User: The target is the DeoR-like transcriptional repressor C-terminal sensor domain-containing protein.

Target sequence: MSAIKNYLEQIMQQIKKGEIIAFDNHPTAYKIIDYLYETGTKISVISYSTDIIKYVAKYTDFNIILPNGVVNGTYHIIVGPDVVQTFSKYQICYYFAAVPYMIEDALYQSIPEVAELQLTLYNNANDTLIVNRPEFLNTESLSDYMFIGYF

Starting minibinder: MELLFILVKDKIADEVIKELEKEFPGIKIKIGLASSDRNVPYSDDDEIMIKFVYKNVAEVEKFLKDKGFDFEVLNKR

Predicted starting complex, target first:
Amino acid sequence: MSAIKNYLEQIMQQIKKGEIIAFDNHPTAYKIIDYLYETGTKISVISYSTDIIKYVAKYTDFNIILPNGVVNGTYHIIVGPDVVQTFSKYQICYYFAAVPYMIEDALYQSIPEVAELQLTLYNNANDTLIVNRPEFLNTESLSDYMFIGYF
Amino acid sequence: MELLFILVKDKIADEVIKELEKEFPGIKIKIGLASSDRNVPYSDDDEIMIKFVYKNVAEVEKFLKDKGFDFEVLNKR
């Protein structure tokens, strides 16, 4: 029996209609979105990823809390101070985070604009769940990695 | 308290958690959710990251090895 599927079902049974869920762009996020839609759990979605926003808008009836900002065409993300302000207004039930680096239980990002957004989502979420396999670093480098939360 | 992060196949994750909770009262467990491909259904070969918090993680790792579980330690040099 799939432990991932069982754990996701347990989490998703706790998600009520109208709850706010944040997603980073990762294959697991799309599976979660599909599952919530197929089971009739209508949520509000927060993301800085234009790929997630496009998918949700095209394939679901979910509400999207759309941040006001500028799209960075290299990373396909929406950036700017108004994005941070928008995310800070909401109580996020779960943040499904794609985290590139870890040192023990501390989470790190190497791209400054992404790090700011991920830290904001982390700080406004009731719980943060990692949806990828991070690279575990042996030593800290303060200049190359930015803290984005704890797991 | 000490931290142990392991990677296991999804198919054995429930058994690993159950055995550790039985053997190590007070161990705290958090699960990471990993999938490699959106277009492939979840399978028993998908990987799951498990965080353990315990006073002595060397004992936890030894127990897992002694039980013959197939796992990878992520936070070890």

All structures and binding effects here are computed predictions, not measurements.

The first step changes binder L to E at position 3 and K to V at position 51. L3 rests against target E104 and D105; K51 forms a salt bridge with D105 and both touches and hydrogen-bonds to target F151. Does this reduce predicted affinity?

Advisor: Yes, it reduces predicted affinity sharply, so the starting design remains the parent sequence. The variant cannot be placed reliably, leaving its contacts unknown. Removing a positive charge and adding a negative one beside an acidic patch is plausibly unfavourable.

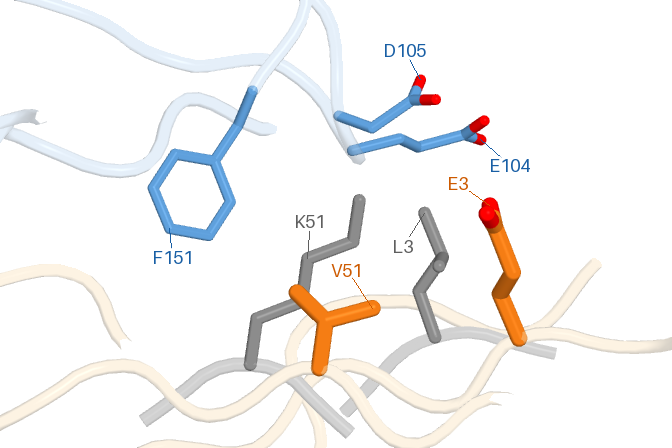
L to E at position 3 and K to V at position 51, old side chains gray and new orange, with target E104, D105 and F151 in blue. Only one of the repeated predictions is pictured each time, with dashes for its possible hydrogen bonds; the discussion ignores those that don't recur across predictions.

User: Next come N to S at position 39, which has no stable contact, and Y to F at position 42, which touches target I4, L8 and K31. Upgrade or downgrade?

Advisor: A predicted upgrade, and both substitutions enter the parent sequence. S39 has no stable contact either, while F42 keeps the old partners and adds target T28 and I32. Dropping the hydroxyl may suit this largely nonpolar patch, though neither substitution is tested alone.

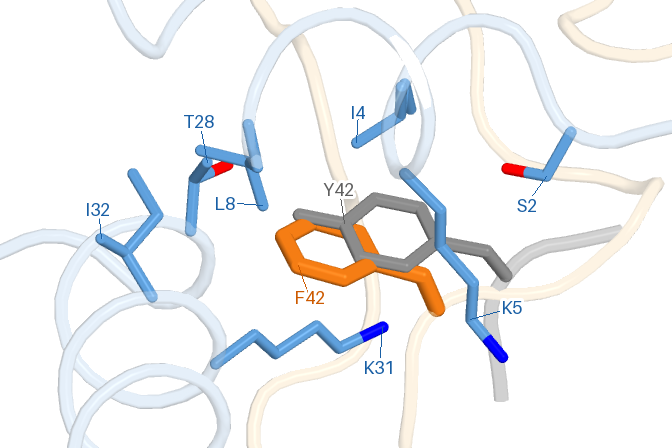
Y to F at position 42, with target I4, L8, T28, K31 and I32.

User: Binder I48 touches target A3 and I4, near the patch F42 covers. How do F to W at position 42 and I to G at position 48 affect the thermodynamic favourability of binding?

Advisor: It is predicted to fall steeply. W42 contacts only target K5 and L8, and G48 just grazes I4. Tryptophan may be too bulky here, while glycine removes packing and could loosen its strand.

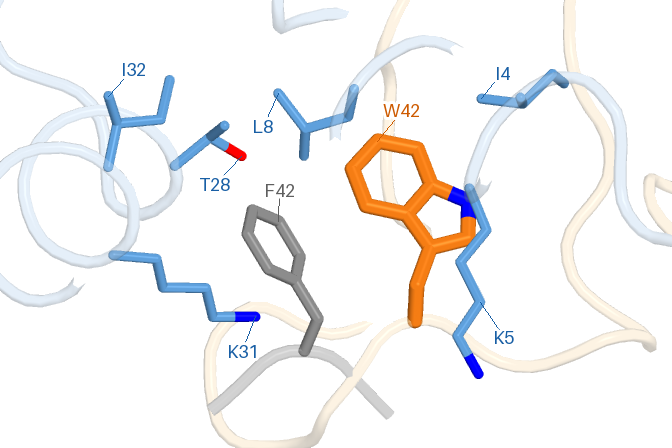
F to W at position 42, with target I4, K5, L8 and K31.

User: Binder F5 lies against target M102, E104, D105, F136 and F151, and binder L74 against F136. Do F to D at position 5 and L to R at position 74 undermine what the parent sequence does well?

Advisor: Yes, they severely undermine predicted binding. R74 still meets target F136, but D5 keeps only F151. Aspartate probably covers too little surface and is repelled by the acidic neighbours.

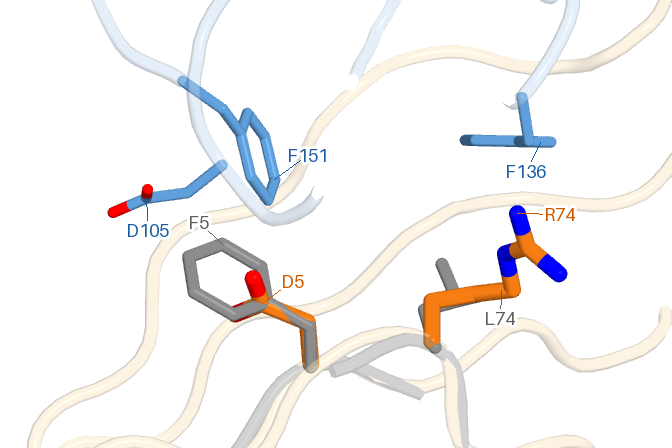
F to D at position 5 and L to R at position 74, with target D105, F136 and F151 and the old binder overlaid on the new pose.

User: Binder V40 hydrogen-bonds through its backbone to target K31, and L74 touches target F136. Do V to L at position 40 and L to Y at position 74 impair binding?

Advisor: Yes, modelled binding is impaired. L40 keeps its bond, while Y74 moves to target M102 and bonds to the P134 backbone. Binder positions 5 and 74 both lose target F136, suggesting that the larger ring disturbs packing there.

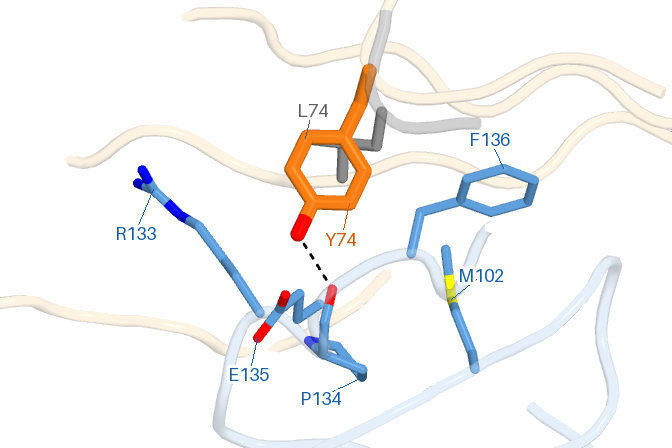
L to Y at position 74, with target M102, P134 and F136.

User: Binder A13 grazes target A3, and S35 hydrogen-bonds to target T28 and K31. Do A to T at position 13 and S to G at position 35 reduce affinity?

Advisor: Yes, expected affinity drops greatly. T13 skims target Q10, G35 pairs with the backbone of target V131, and binder D10 loses its bonds to target S2 and A3. Losing the serine hydroxyl may free the loop and shift the binder, although threonine could contribute.

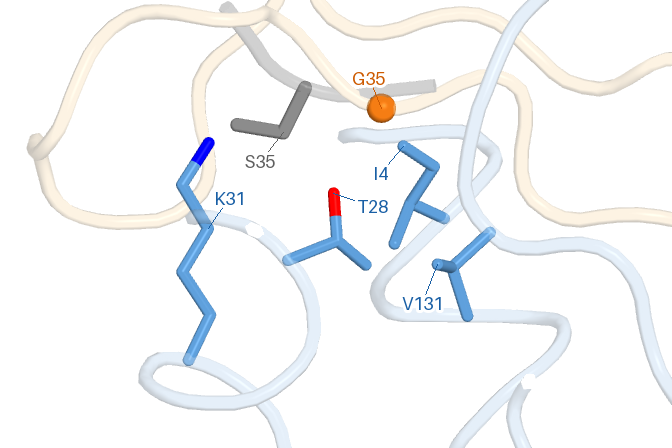
S to G at position 35, with target T28, K31 and V131.

User: Binder K30 forms a salt bridge with target D127, bonds to the T128 backbone and touches F151. Binder R38 touches target P27 and hydrogen-bonds to Y30. Is K to L at position 30 with R to D at position 38 an upgrade or a downgrade?

Advisor: A predicted downgrade. L30 retains only target F151, and D38 hardly reaches target P27 and K31. The lost salt bridge and hydrogen bonds are the likely cost.

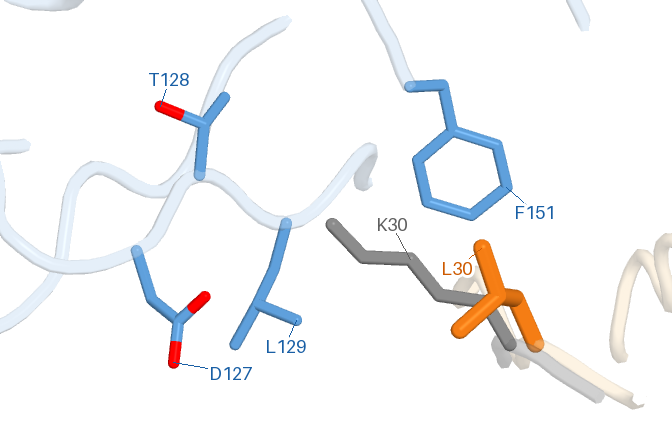
K to L at position 30, with target D127, T128 and F151.

User: Binder R38 meets target P27 and Y30, and E72 forms a salt bridge with target R133. How is the favourability of binding affected by R to K at position 38 and E to N at position 72?

Advisor: It goes down in the prediction. Neither new residue holds a lasting contact. Neutral asparagine cannot keep the salt bridge, and positive charge alone seems insufficient at position 38.

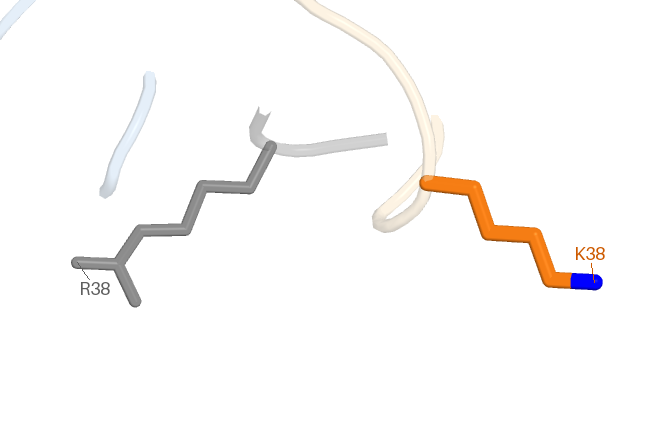
R to K at position 38, with the old binder overlaid on the new pose and no target residue close enough to draw.

User: Binder F42 covers target I4, L8, T28, K31 and I32, and N75 touches target F136. Do F to P at position 42 and N to K at position 75 undermine the parent sequence?

Advisor: Yes, predicted binding is far weaker. K75 stays on target F136, but P42 retains only K31. Proline probably cannot fill the ring's space and may reshape the loop.

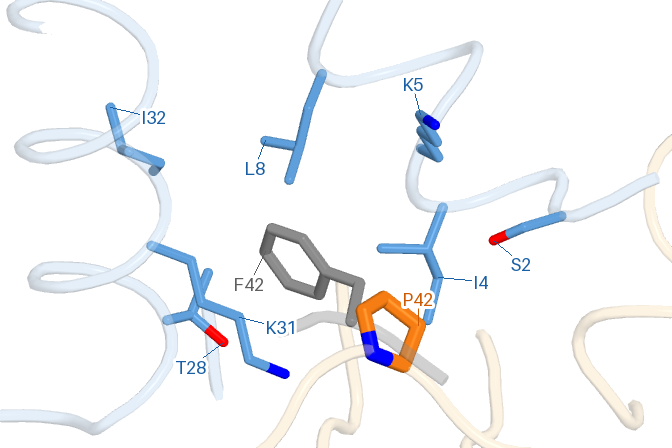
F to P at position 42, with target I4, L8, K31 and I32.

User: In the binder's second strand, L33 touches target I4 and pairs with the I130 backbone, while A34 touches target N132. Do L to I at position 33 and A to V at position 34 impair binding?

Advisor: No, they improve predicted binding and join the parent sequence. I33 keeps its contacts and adds target Y7, L8 and T28; V34 adds target R133. Both are beta-branched residues, which suit strands, so the pair may steady the backbone while filling more space.

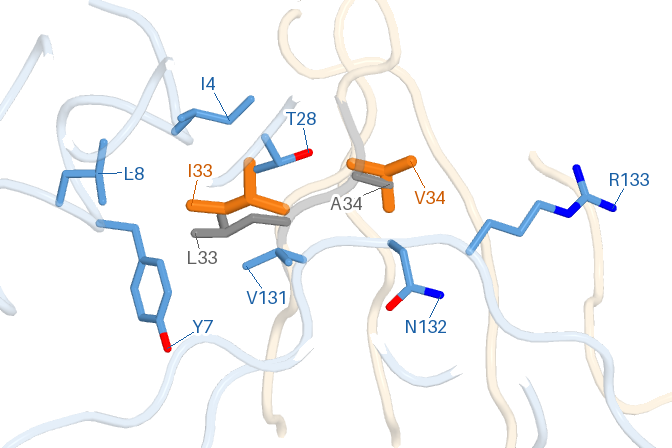
L to I at position 33 and A to V at position 34, with target Y7, L8, T28, N132 and R133.

User: Binder D14 touches target A3 and hydrogen-bonds to N6; F42 now sits against target I4, L8, K31 and I32. Do D to E at position 14 and F to I at position 42 reduce affinity?

Advisor: Yes, computed affinity falls. E14 makes only glancing contacts, and I42 trades target L8 and I32 for K5 and Y35. Preserving charge or hydrophobicity apparently does not make up for altered shape.

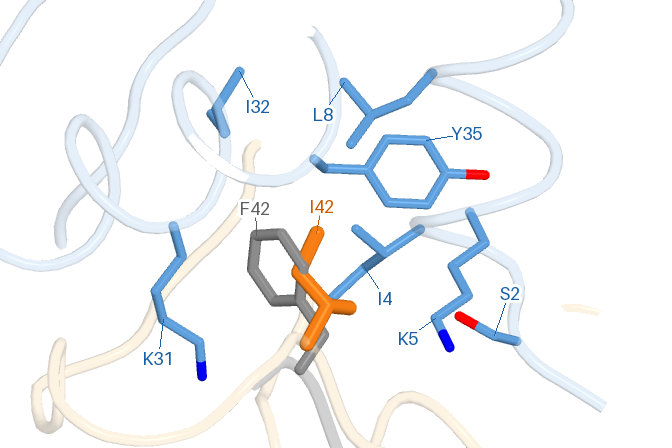
F to I at position 42, with target K5, L8, I32 and Y35.

User: Binder K51 engages target D105 and F151, and E72 pairs with target R133. Is K to Y at position 51 with E to Q at position 72 an upgrade or a downgrade?

Advisor: A downgrade, as modelled. Y51 hydrogen-bonds to target D105 and touches F151, but Q72 only brushes R133. Both salt bridges disappear, as does that between binder K30 and target D127, which probably outweighs the new bond.

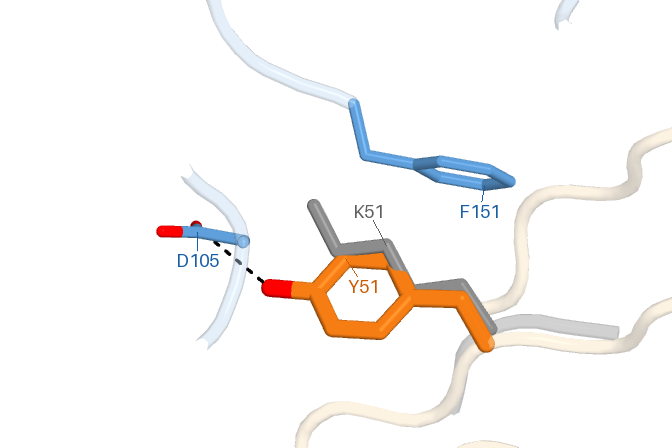
K to Y at position 51, with target D105 and F151.

User: What about F to S at position 42, on the patch around target L8, and K to A at position 51, the partner of target D105? How does the favourability of binding respond?

Advisor: It is predicted to plunge. S42 scarcely meets target S2 and K31, and A51 keeps only its packing against F151. These short side chains likely sacrifice a hydrophobic anchor and a charge pair together.

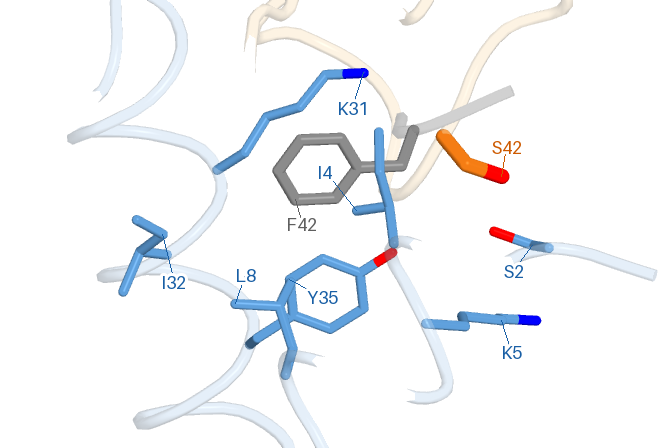
F to S at position 42, with target S2, L8, K31 and I32.

User: Binder S36 grazes target P27, and M49 lies on target I130, P134 and F151. Do S to D at position 36 and M to L at position 49 undermine the parent sequence?

Advisor: No, they build on its predicted binding, and both are carried forward. D36 lightly touches target H26, P27 and T28, while L49 keeps only I130. Binder S35 gains a bond between its backbone and that of target T28, but the contacts do not clearly explain the improvement.

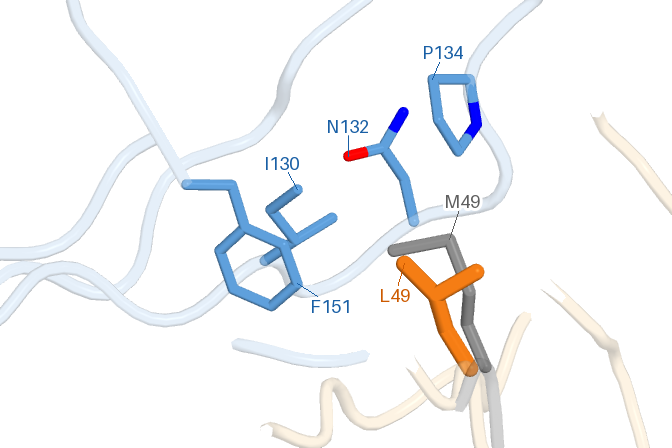
M to L at position 49, with target I130, P134 and F151.

User: Binder L3 and F5 both touch target E104 and D105, with F5 also reaching M102, F136 and F151. Do L to I at position 3 and F to L at position 5 impair binding?

Advisor: Yes, predicted binding suffers. I3 keeps only target D105, and L5 keeps its hydrophobic partners but loses E104 and D105. Spanning this surface may require the broad ring.

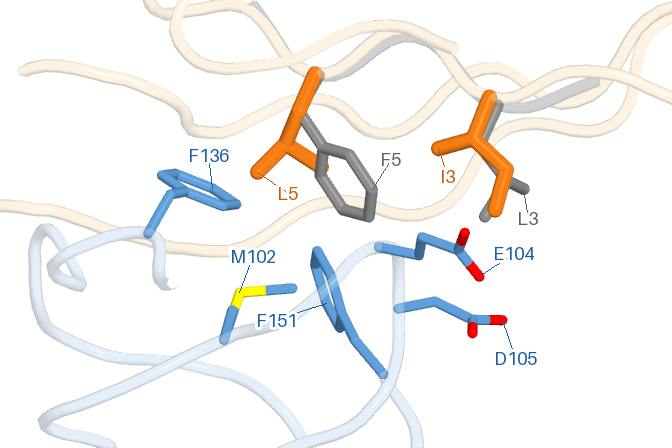
L to I at position 3 and F to L at position 5, with target M102, E104, D105, F136 and F151.

User: Binder L49 touches target I130, and E72 pairs with target R133. Do L to V at position 49 and E to P at position 72 reduce affinity?

Advisor: Yes, expected affinity declines. V49 meets target F151 instead of I130, and P72 has no stable partner. The missing salt bridge is one plausible cause, valine's shorter reach another.

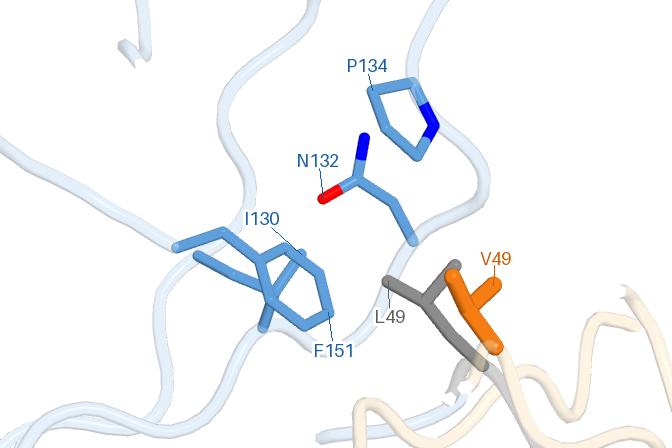
L to V at position 49, with target I130 and F151.

User: Binder I33 contacts target I4, Y7, L8, T28 and I130, and the P41 backbone bonds to target K31. Is I to V at position 33 with P to S at position 41 an upgrade or a downgrade?

Advisor: A predicted downgrade. V33 keeps the backbone pairing but loses target Y7 and L8, and S41 merely skims K31. Valine probably underfills the site, while serine may loosen the loop.

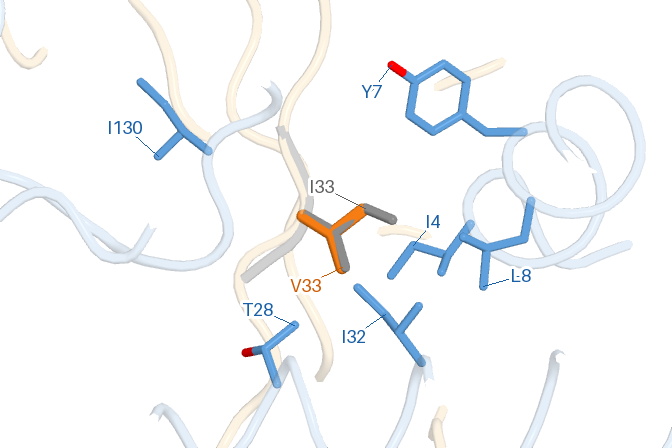
I to V at position 33, with target I4, Y7, L8, T28 and I130.

User: Which design is best overall, and what does this target want from a binder?

Advisor: The best design is: MELLFILVKDKIADEVIKELEKEFPGIKIKIGIVSDDRSVPFSDDDEILIKFVYKNVAEVEKFLKDKGFDFEVLNKR

It carries L to I at position 33, A to V at position 34, S to D at position 36, N to S at position 39, Y to F at position 42 and M to L at position 49. Its predicted binding is far better than the starting design's, with a confidently modelled interface.

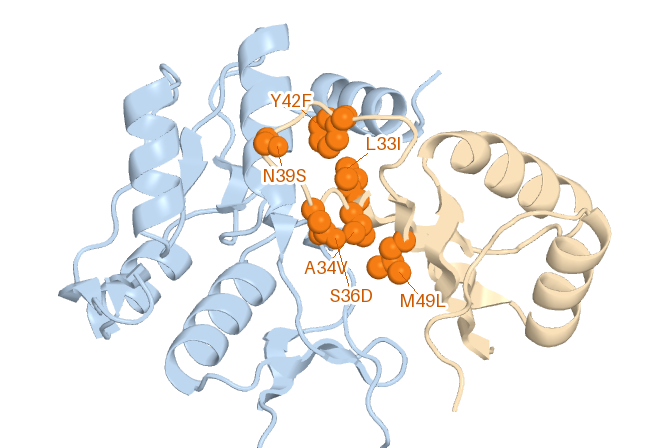
The final complex, target pale blue and binder pale orange, with side chains that differ from the start as orange spheres.

Because substitutions come in pairs, individual preferences are inferences. The predictions favour closely fitting hydrophobic side chains: binder I33 and F42 around target I4 and L8, V34 beside target N132, L49 on target I130, and F5 across target M102, F136 and F151.

They also favour keeping the salt bridges from binder K30, K51 and E72 to target D127, D105 and R133, respectively. In the binder's loop, they prefer S35 and P41 hydrogen-bonding to target K31, with R38 against target Y30.

They argue against removing those charge pairs, placing acidic residues near target E104 and D105, shrinking binder positions 5, 33 or 48, or replacing binder F42 with a bulkier, smaller or more polar residue.